# A nanobody against holo-[acyl-carrier-protein] synthase

The target was holo-[acyl-carrier-protein] synthase from Negativicutes, the enzyme that attaches phosphopantetheine to acyl carrier protein.

Target sequence: MIFGTGIDIVETNRIKKAIQHRQFVARVFTPREQEYCESRHVQRVQSYAARFAGKEAVAKAFGTGFSGGTFQDIEILPDVKGCPKVRLCGSFAAMAVETGVTQIYLSLTHTREYAAAQVILWRGDNNESGNSGANA

Starting nanobody: QLQLVESGGGLVQPGGSLRLSCEASGFTISNSIIGWYRQAPGKQRELVAYITEGDRTRYADSVKGRFTISRDNAKNTVYLQMNSLRPEDTAIYYCAKFGITDYNTIARYWGKGTPVTVSS

Backbone model:
């Protein structure tokens, strides 16, 4: 079942200004996210903005904001097909444990002026029937 | 092959103590969130406690102050020390691993469980 949903939209100009500050970038984005975004050349700012919106959308979907966790606890990187994937660690991984969330669906989009993200948190019964070792 | 084996359950009188062990094989517990759950007859499985890769711990309100979760990375084992046991703690206790390396999925891998009975 759906546990929560989140959506966020951010102005790309706000992110363009914010990422000029090294402390902001280091606080918000993981080293791997920074490597990816810096490689995007023309789309550098949009890539940062989309990830910022994605992290906000994840936090909204859990219903906690960032009161218990940091932006670094949410990592958003593309797979080999370029689809955005989200990985939780730290306090957000712990929130997923507590809430029973088993799957995260993420969509990112942007225009010249805005980046937006939508998140759906799915609470499923993955491995609900007991299993000795893997789901054999 | 990923495996979790619980042990240390048994019969204990109210007010007594038990220490449960969860030995992992096929993965390293230092990179995972490990949780203890319990399921009483006719009830849903509930989270009791968990420990993160950074050794941060959380407990259900019903067990705070009585139960302690800990980890021994050298033995690849997670423990649940249960003190001041009550009849309502009677359940099958399971440990679970959460998939920390998976993107978009927080998979849960369960052990077979170890029964705990608290009765006079």
């Amino acid at each position: 079942m759906i546990f929560g949903t989140g959506i966020d939209i951010v102005e790309t100009n706000r992110i363009k200004k914010a990422i000029q500050h090294r402390q902001f970038v280091a606080r918000v984005f993981t080293p791997r996210e920074q490597e990816y975004c810096e490689s995007r050349h023309v789309q550098r700012v949009q890539s940062y903005a989309a990830r910022f919106a994605g992290k906000e959308a994840v936090a909204k979907a859990f219903g906690t904001g960032f009161s218990g966790g940091t932006f670094q606890d949410i990592e958003i990187l593309p797979d080999v097909k370029g689809c955005p994937k989200v990985r939780l660690c730290g306090s957000f991984a712990a929130m997923a444990v507590e809430t029973g969330v088993t799957q995260i669906y993420l969509s990112l989009t942007h225009t010249r002026e805005y980046a937006a993200a939508q998140v759906i948190l799915w609470r499923g019964d993955n491995n609900e029937s007991g299993n000795s070792g893997a789901n054999a | 092959q990923l495996q979790l084996v619980e042990s240390g359950g048994g019969l204990v009188q109210p007010g007594g103590s038990l220490r449960l062990s969860c030995e992992a094989s096929g993965f390293t517990i230092s990179n995972s969130i490990i949780g203890w759950y319990r399921q009483a007859p006719g009830k849903q499985r509930e989270l009791v406690a968990y420990i993160t890769e950074g050794d941060r711990t959380r407990y259900a309100d019903s067990v705070k102050g009585r139960f302690t979760i800990s980890r021994d990375n050298a033995k690849n084992t997670v423990y649940l020390q249960m003190n001041s046991l009550r009849p309502e703690d009677t359940a099958i206790y399971y440990c679970a691993k959460f998939g920390i390396t998976d993107y978009n999925t927080i998979a849960r891998y369960w052990g077979k469980g170890t029964p705990v009975t608290v009765s006079s």

Numbering runs sequentially along each chain, without an antibody scheme. All structures and binding outcomes here were computed by a model, not measured.

The site comprised a target helix spanning S91 to E98, neighbouring strands around V86 and I104, and part of the C-terminal tail. The nanobody began with CDR1 and CDR2 against the helix and much of CDR3 along the strands.

## CDR2 at the helix

Trial 1 combined Y50R and Y109T, and the binder was predicted to bind less avidly than the starting design, the first incumbent. Binder Y50 had rested against target A94 and E98 and hydrogen-bonded to the latter, while binder Y109 had no steady partner. The variant could not be placed reliably, and this trial alone could not separate the changes.

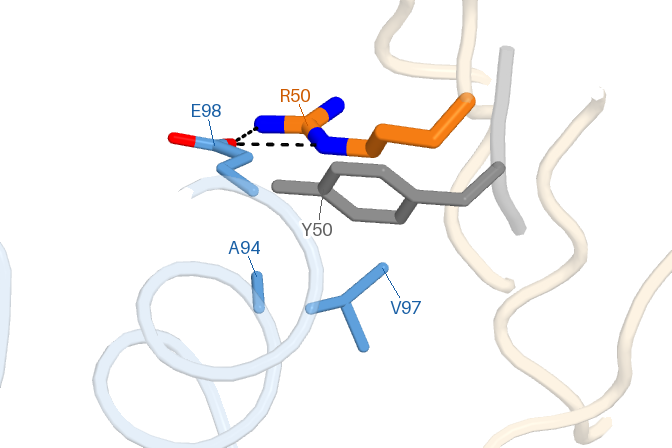
Y50R near target A94, V97 and E98, with the old side chain gray, the new one orange and target residues blue. Each close-up shows one of several predicted models, with close polar atoms joined by dashes; the description keeps to bonds found in a majority of the models.

Trial 2 checked Y50R alone, and in silico it looked like a downgrade. Arginine beside target E98 might have suggested a salt bridge, but no dependable pose emerged. The tyrosine ring probably supplied packing that a flexible, charged chain could not replace.

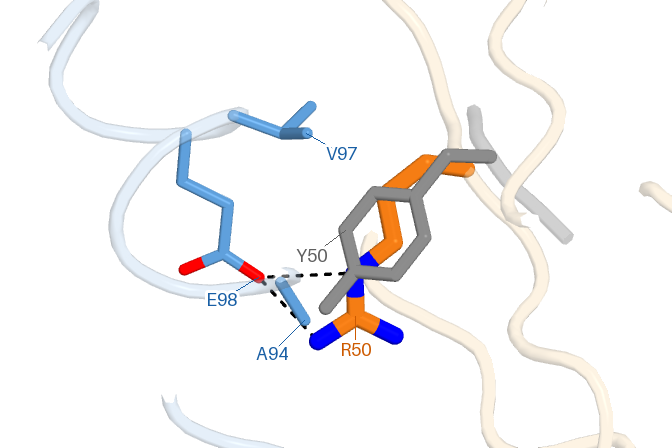
Y50R with target A94, V97 and E98.

## CDR3 along the strands

In trial 3, N104W reduced predicted engagement relative to the incumbent. Binder N104 had touched target K85 and formed backbone hydrogen bonds with target V86 and I104. The variant's placement was uncertain, but an indole was plausibly too bulky where the main chains ran so close.

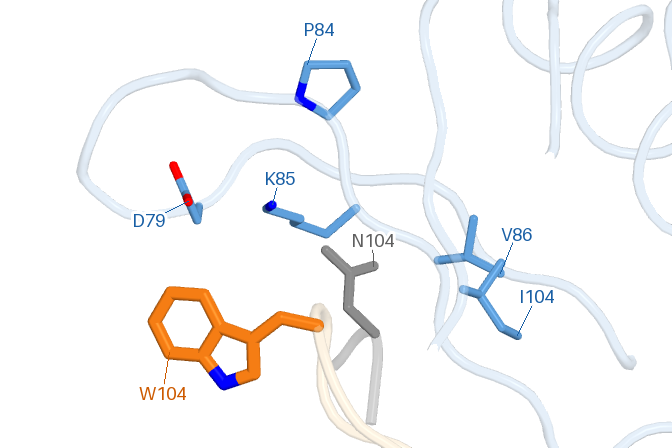
N104W among target D79, P84, K85, V86 and I104.

Trial 4 introduced I106N, and predicted affinity worsened. Binder I106 had nestled against target A96, T102 and I104, pairing its backbone with T102. No convincing complex was found with asparagine, whose amide would likely be costly to bury in this largely nonpolar patch.

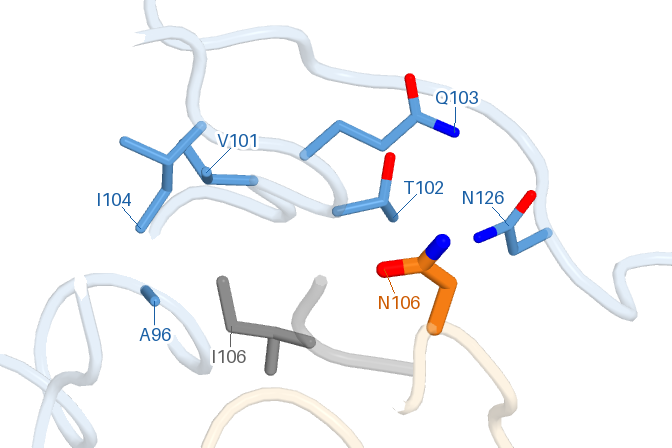
I106N laid onto the earlier design's pose, near target A96, V101, T102 and I104.

With N104G, in trial 5, the binder was expected to bind about as avidly as the incumbent, which stayed. Glycine kept the backbone bond to target I104 but gave up target K85 and V86. As the pose shifted, binder Y103 exchanged target R32, K85 and R87 for D79, and binder I106 reached target V101. The asparagine side chain therefore seemed dispensable.

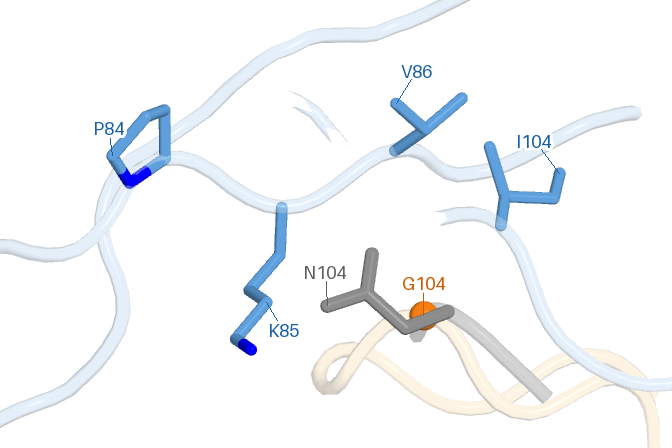
N104G beside target P84, K85, V86 and I104.

With R108I, in trial 6, the modelled binder bound less avidly. Binder R108 had hydrogen-bonded to the backbone of target A96 and V101 and lain against G100. Isoleucine lacks both that reach and side-chain donors, which may explain why it gave no trustworthy pose.

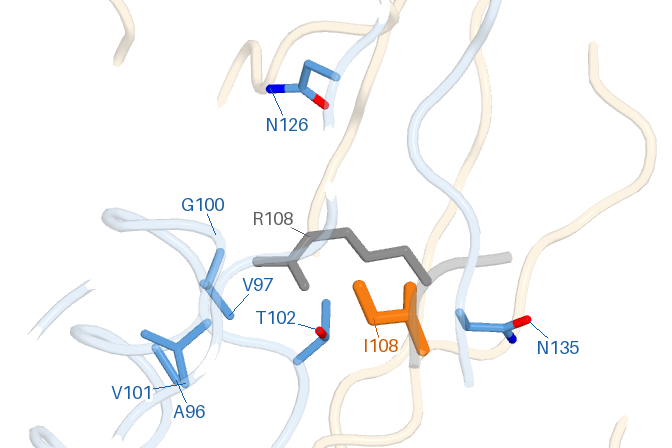
R108I near target A96, G100, V101 and T102.

Trial 7 paired R58L with R108S, a computed downgrade. The changes removed the groups behind binder R58's salt bridge to target E98 and binder R108's bonds to the target backbone. The complex was left ill-defined, and the cost could not be assigned to either change.

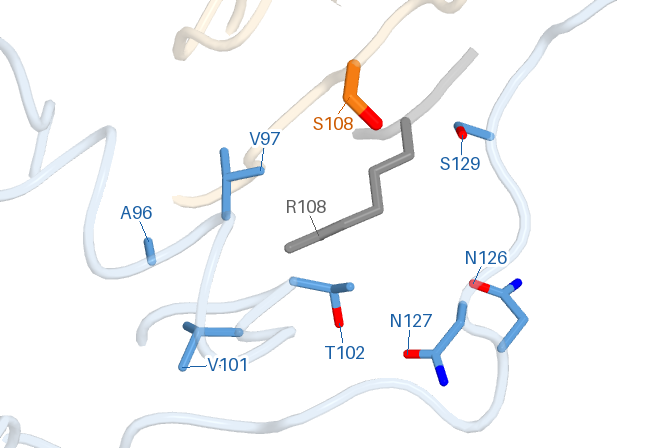
R108S near target A96, V101, T102 and N126.

## CDR3 between helix and strand

In trial 8, the predicted effect of F98W was weaker engagement. Binder F98 had leaned on target V97, a natural hydrophobic pairing. Tryptophan could not be positioned with confidence, perhaps because its larger ring did not fit.

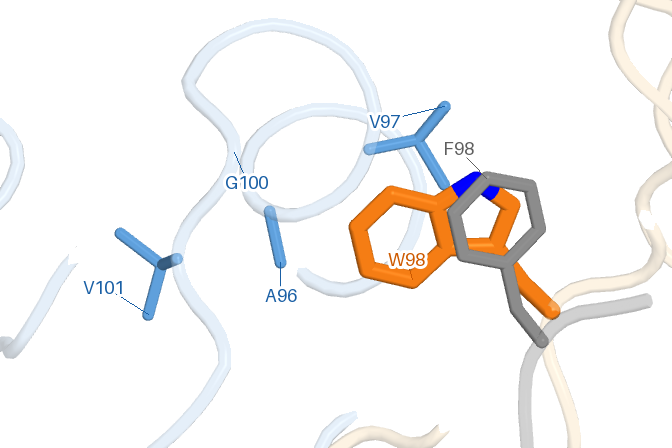
F98W with target A96, V97, G100 and V101.

Trial 9 made F98G, and computed affinity fell. Glycine removed the side chain that had covered target V97, and no reliable arrangement resulted. Lost packing and a looser loop base were both possible causes.

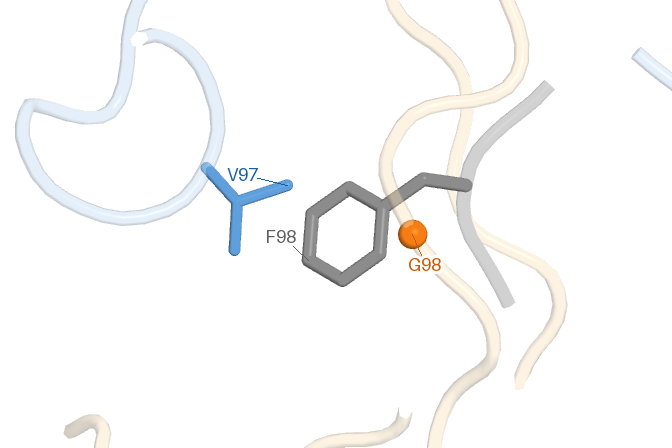
F98G opposite target V97.

The binder with F98K, in trial 10, was expected to bind less avidly than the incumbent. Its pose was again unresolved. Lysine's methylenes apparently could not stand in for a flat ring against target V97, and its charge would have suited that surface poorly.

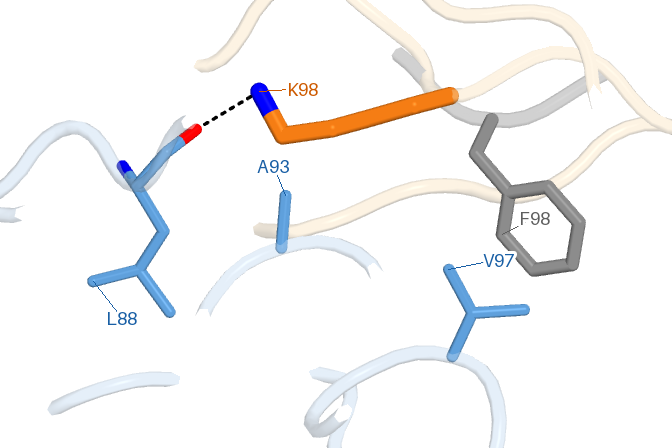
F98K near target L88, A93 and V97.

With I100F, in trial 11, the binder was predicted to bind more avidly, and it became the incumbent. Isoleucine had only grazed target R87, and phenylalanine merely brushed R87 and L88, so local contacts did not explain the gain. Elsewhere, binder R45 and R108 gained hydrogen bonds to target N126, binder I106 traded target A96 for V101, and binder L47 left the helix.

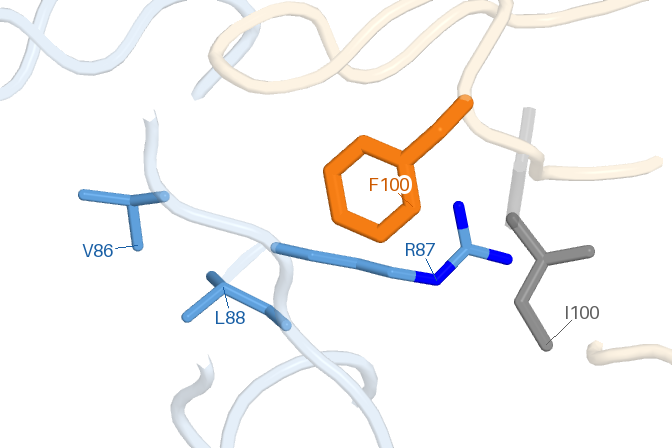
I100F beside target V86, R87 and L88.

Trial 12 added Y103Q and A107L, which in silico looked like a large upgrade, and both were carried forward. Binder Y103 had hydrogen-bonded to target R32 and E75 and lain along K85, V86 and R87; glutamine kept only K85. Binder position 107 had no steady contact before or after. Meanwhile binder D102 settled against target R87, and binder I106 regained target A96. The loop may have seated better overall, but neither change could be credited alone.

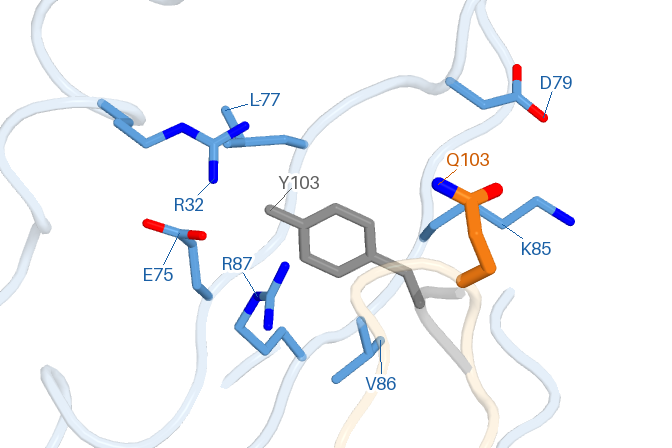
Y103Q among target R32, E75, K85, V86 and R87.

In trial 13, F98H sharply reduced modelled engagement. Histidine still touched target V97, and binder F100 joined it there, but framework residues Q39 and R45 lost contacts with the target's tail at N126 and N127. Taken with the other replacements, this suggested that binder position 98 needed both phenylalanine's size and its nonpolar character.

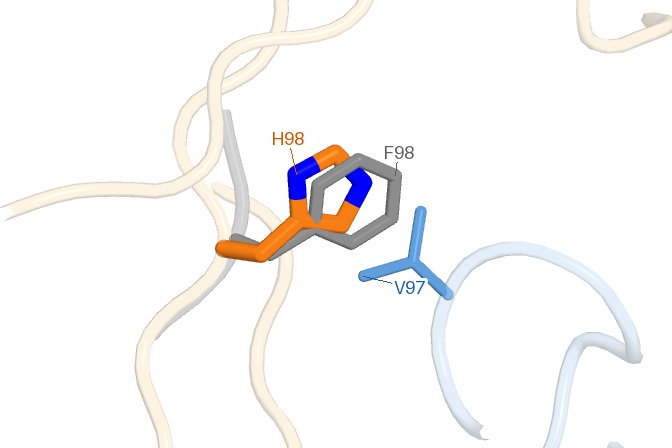
F98H opposite target V97.

## The CDR3 loop and neighbouring CDR1

Trial 14 introduced N104S; predicted affinity improved, and the change joined the incumbent. Serine gave up packing against target K85 but kept the hydrogen bonds to target V86, Q103 and I104. Binder F100 gained target V97, and binder D102 formed a salt bridge with target R32. Given the tryptophan and glycine results, a small polar side chain plausibly let the backbones pair closely while still offering a hydrogen bond of its own.

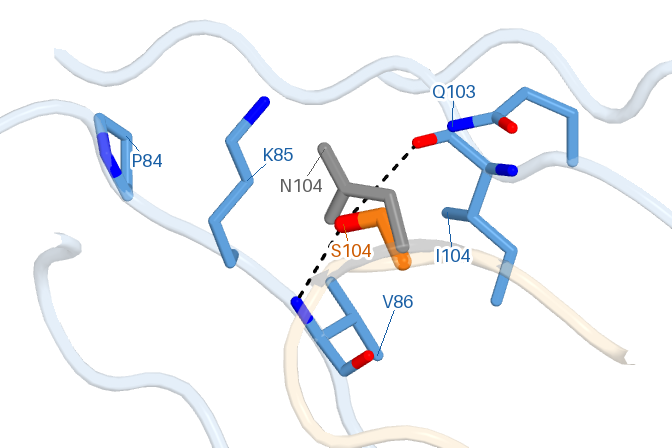
N104S with target K85, V86, Q103 and I104.

The binder with F100D, in trial 15, was expected to bind far less avidly than the incumbent. By then binder F100 lay on target A93 and V97, whereas aspartate found no lasting partner, as might be expected of a carboxylate facing a hydrophobic surface. Binder T101 picked up target R87 and L88, but binder D102 lost target R87 and its salt bridge to R32.

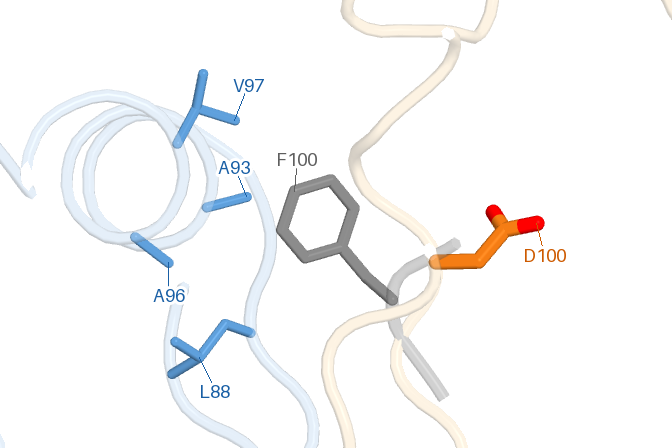
F100D near target L88, A93, A96 and V97.

With I33M, in trial 16, predicted binding was about as before, and the incumbent stayed. Binder I33 in CDR1 had covered target A93, A94 and V97, while methionine retained only V97. Framework hydrogen bonds to the target's tail also disappeared, so the contacts did not explain the even result.

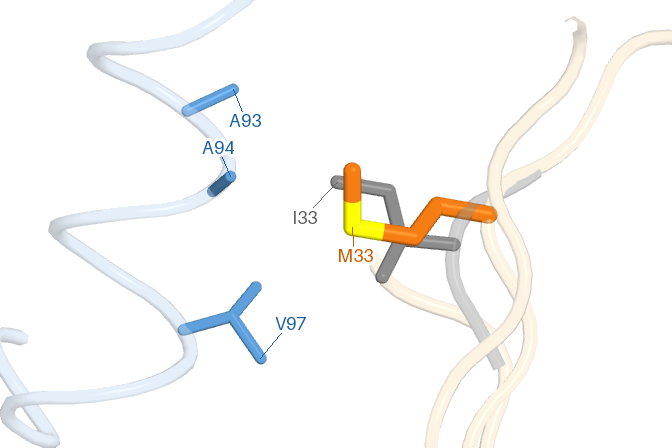
I33M beside target A93, A94 and V97.

Trial 17 checked F100P, a large computed downgrade. Proline surrendered target A93 and V97 and only skimmed R87. The pose moved, bringing binder L4 to target N131 while binder Q39 and R45 lost tail contacts. Losing the aromatic surface probably mattered, and proline's constrained backbone may have added to the cost.

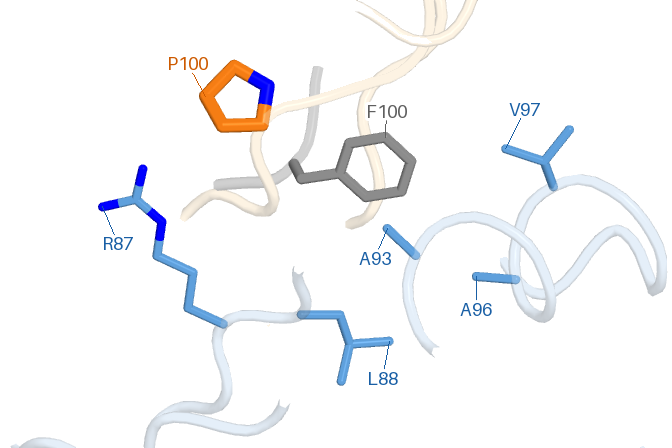
F100P near target R87, L88, A93 and V97.

## The whole interface

The best design was the incumbent from trial 14, carrying I100F, Y103Q, N104S and A107L. It was predicted to bind far better than the start, with a confidently modelled interface.

Final sequence: QLQLVESGGGLVQPGGSLRLSCEASGFTISNSIIGWYRQAPGKQRELVAYITEGDRTRYADSVKGRFTISRDNAKNTVYLQMNSLRPEDTAIYYCAKFGFTDQSTILRYWGKGTPVTVSS

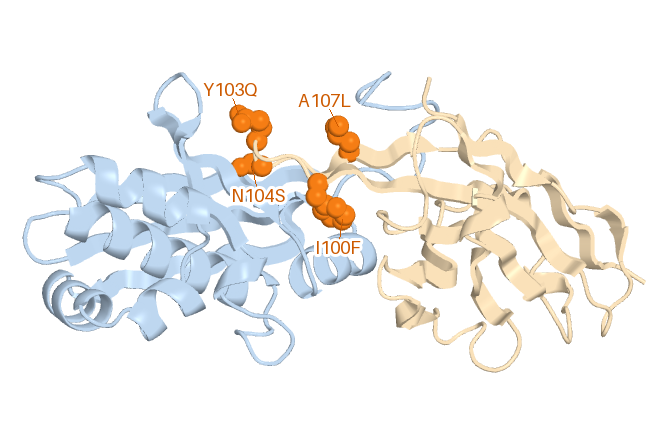
The final complex, with the target pale blue, the binder pale orange and side chains that differ from the start as orange spheres.

The predictions favored a hydrophobic cover over target A93, A94 and V97. That meant phenylalanine at binder positions 98 and 100, and tyrosine at 50, which also hydrogen-bonded to target E98. Binder position 33 accepted isoleucine or methionine.

Along the strands, they favored backbone pairing, supported by a small serine at binder 104 and a nonpolar isoleucine at 106, with binder D102 meeting target R32. Binder Q103 and L107 were supported only as a pair. A long, charged donor seemed to suit binder 108, where arginine ended in a salt bridge with target E128 and held the tail alongside binder Q39, R45, Y109 and W110.

The changes to avoid in the binder, on these predictions, were arginine at 50, bulk at 104, a polar amide at 106, isoleucine at 108, aspartate or proline at 100, and larger, much smaller or more polar substitutes for F98.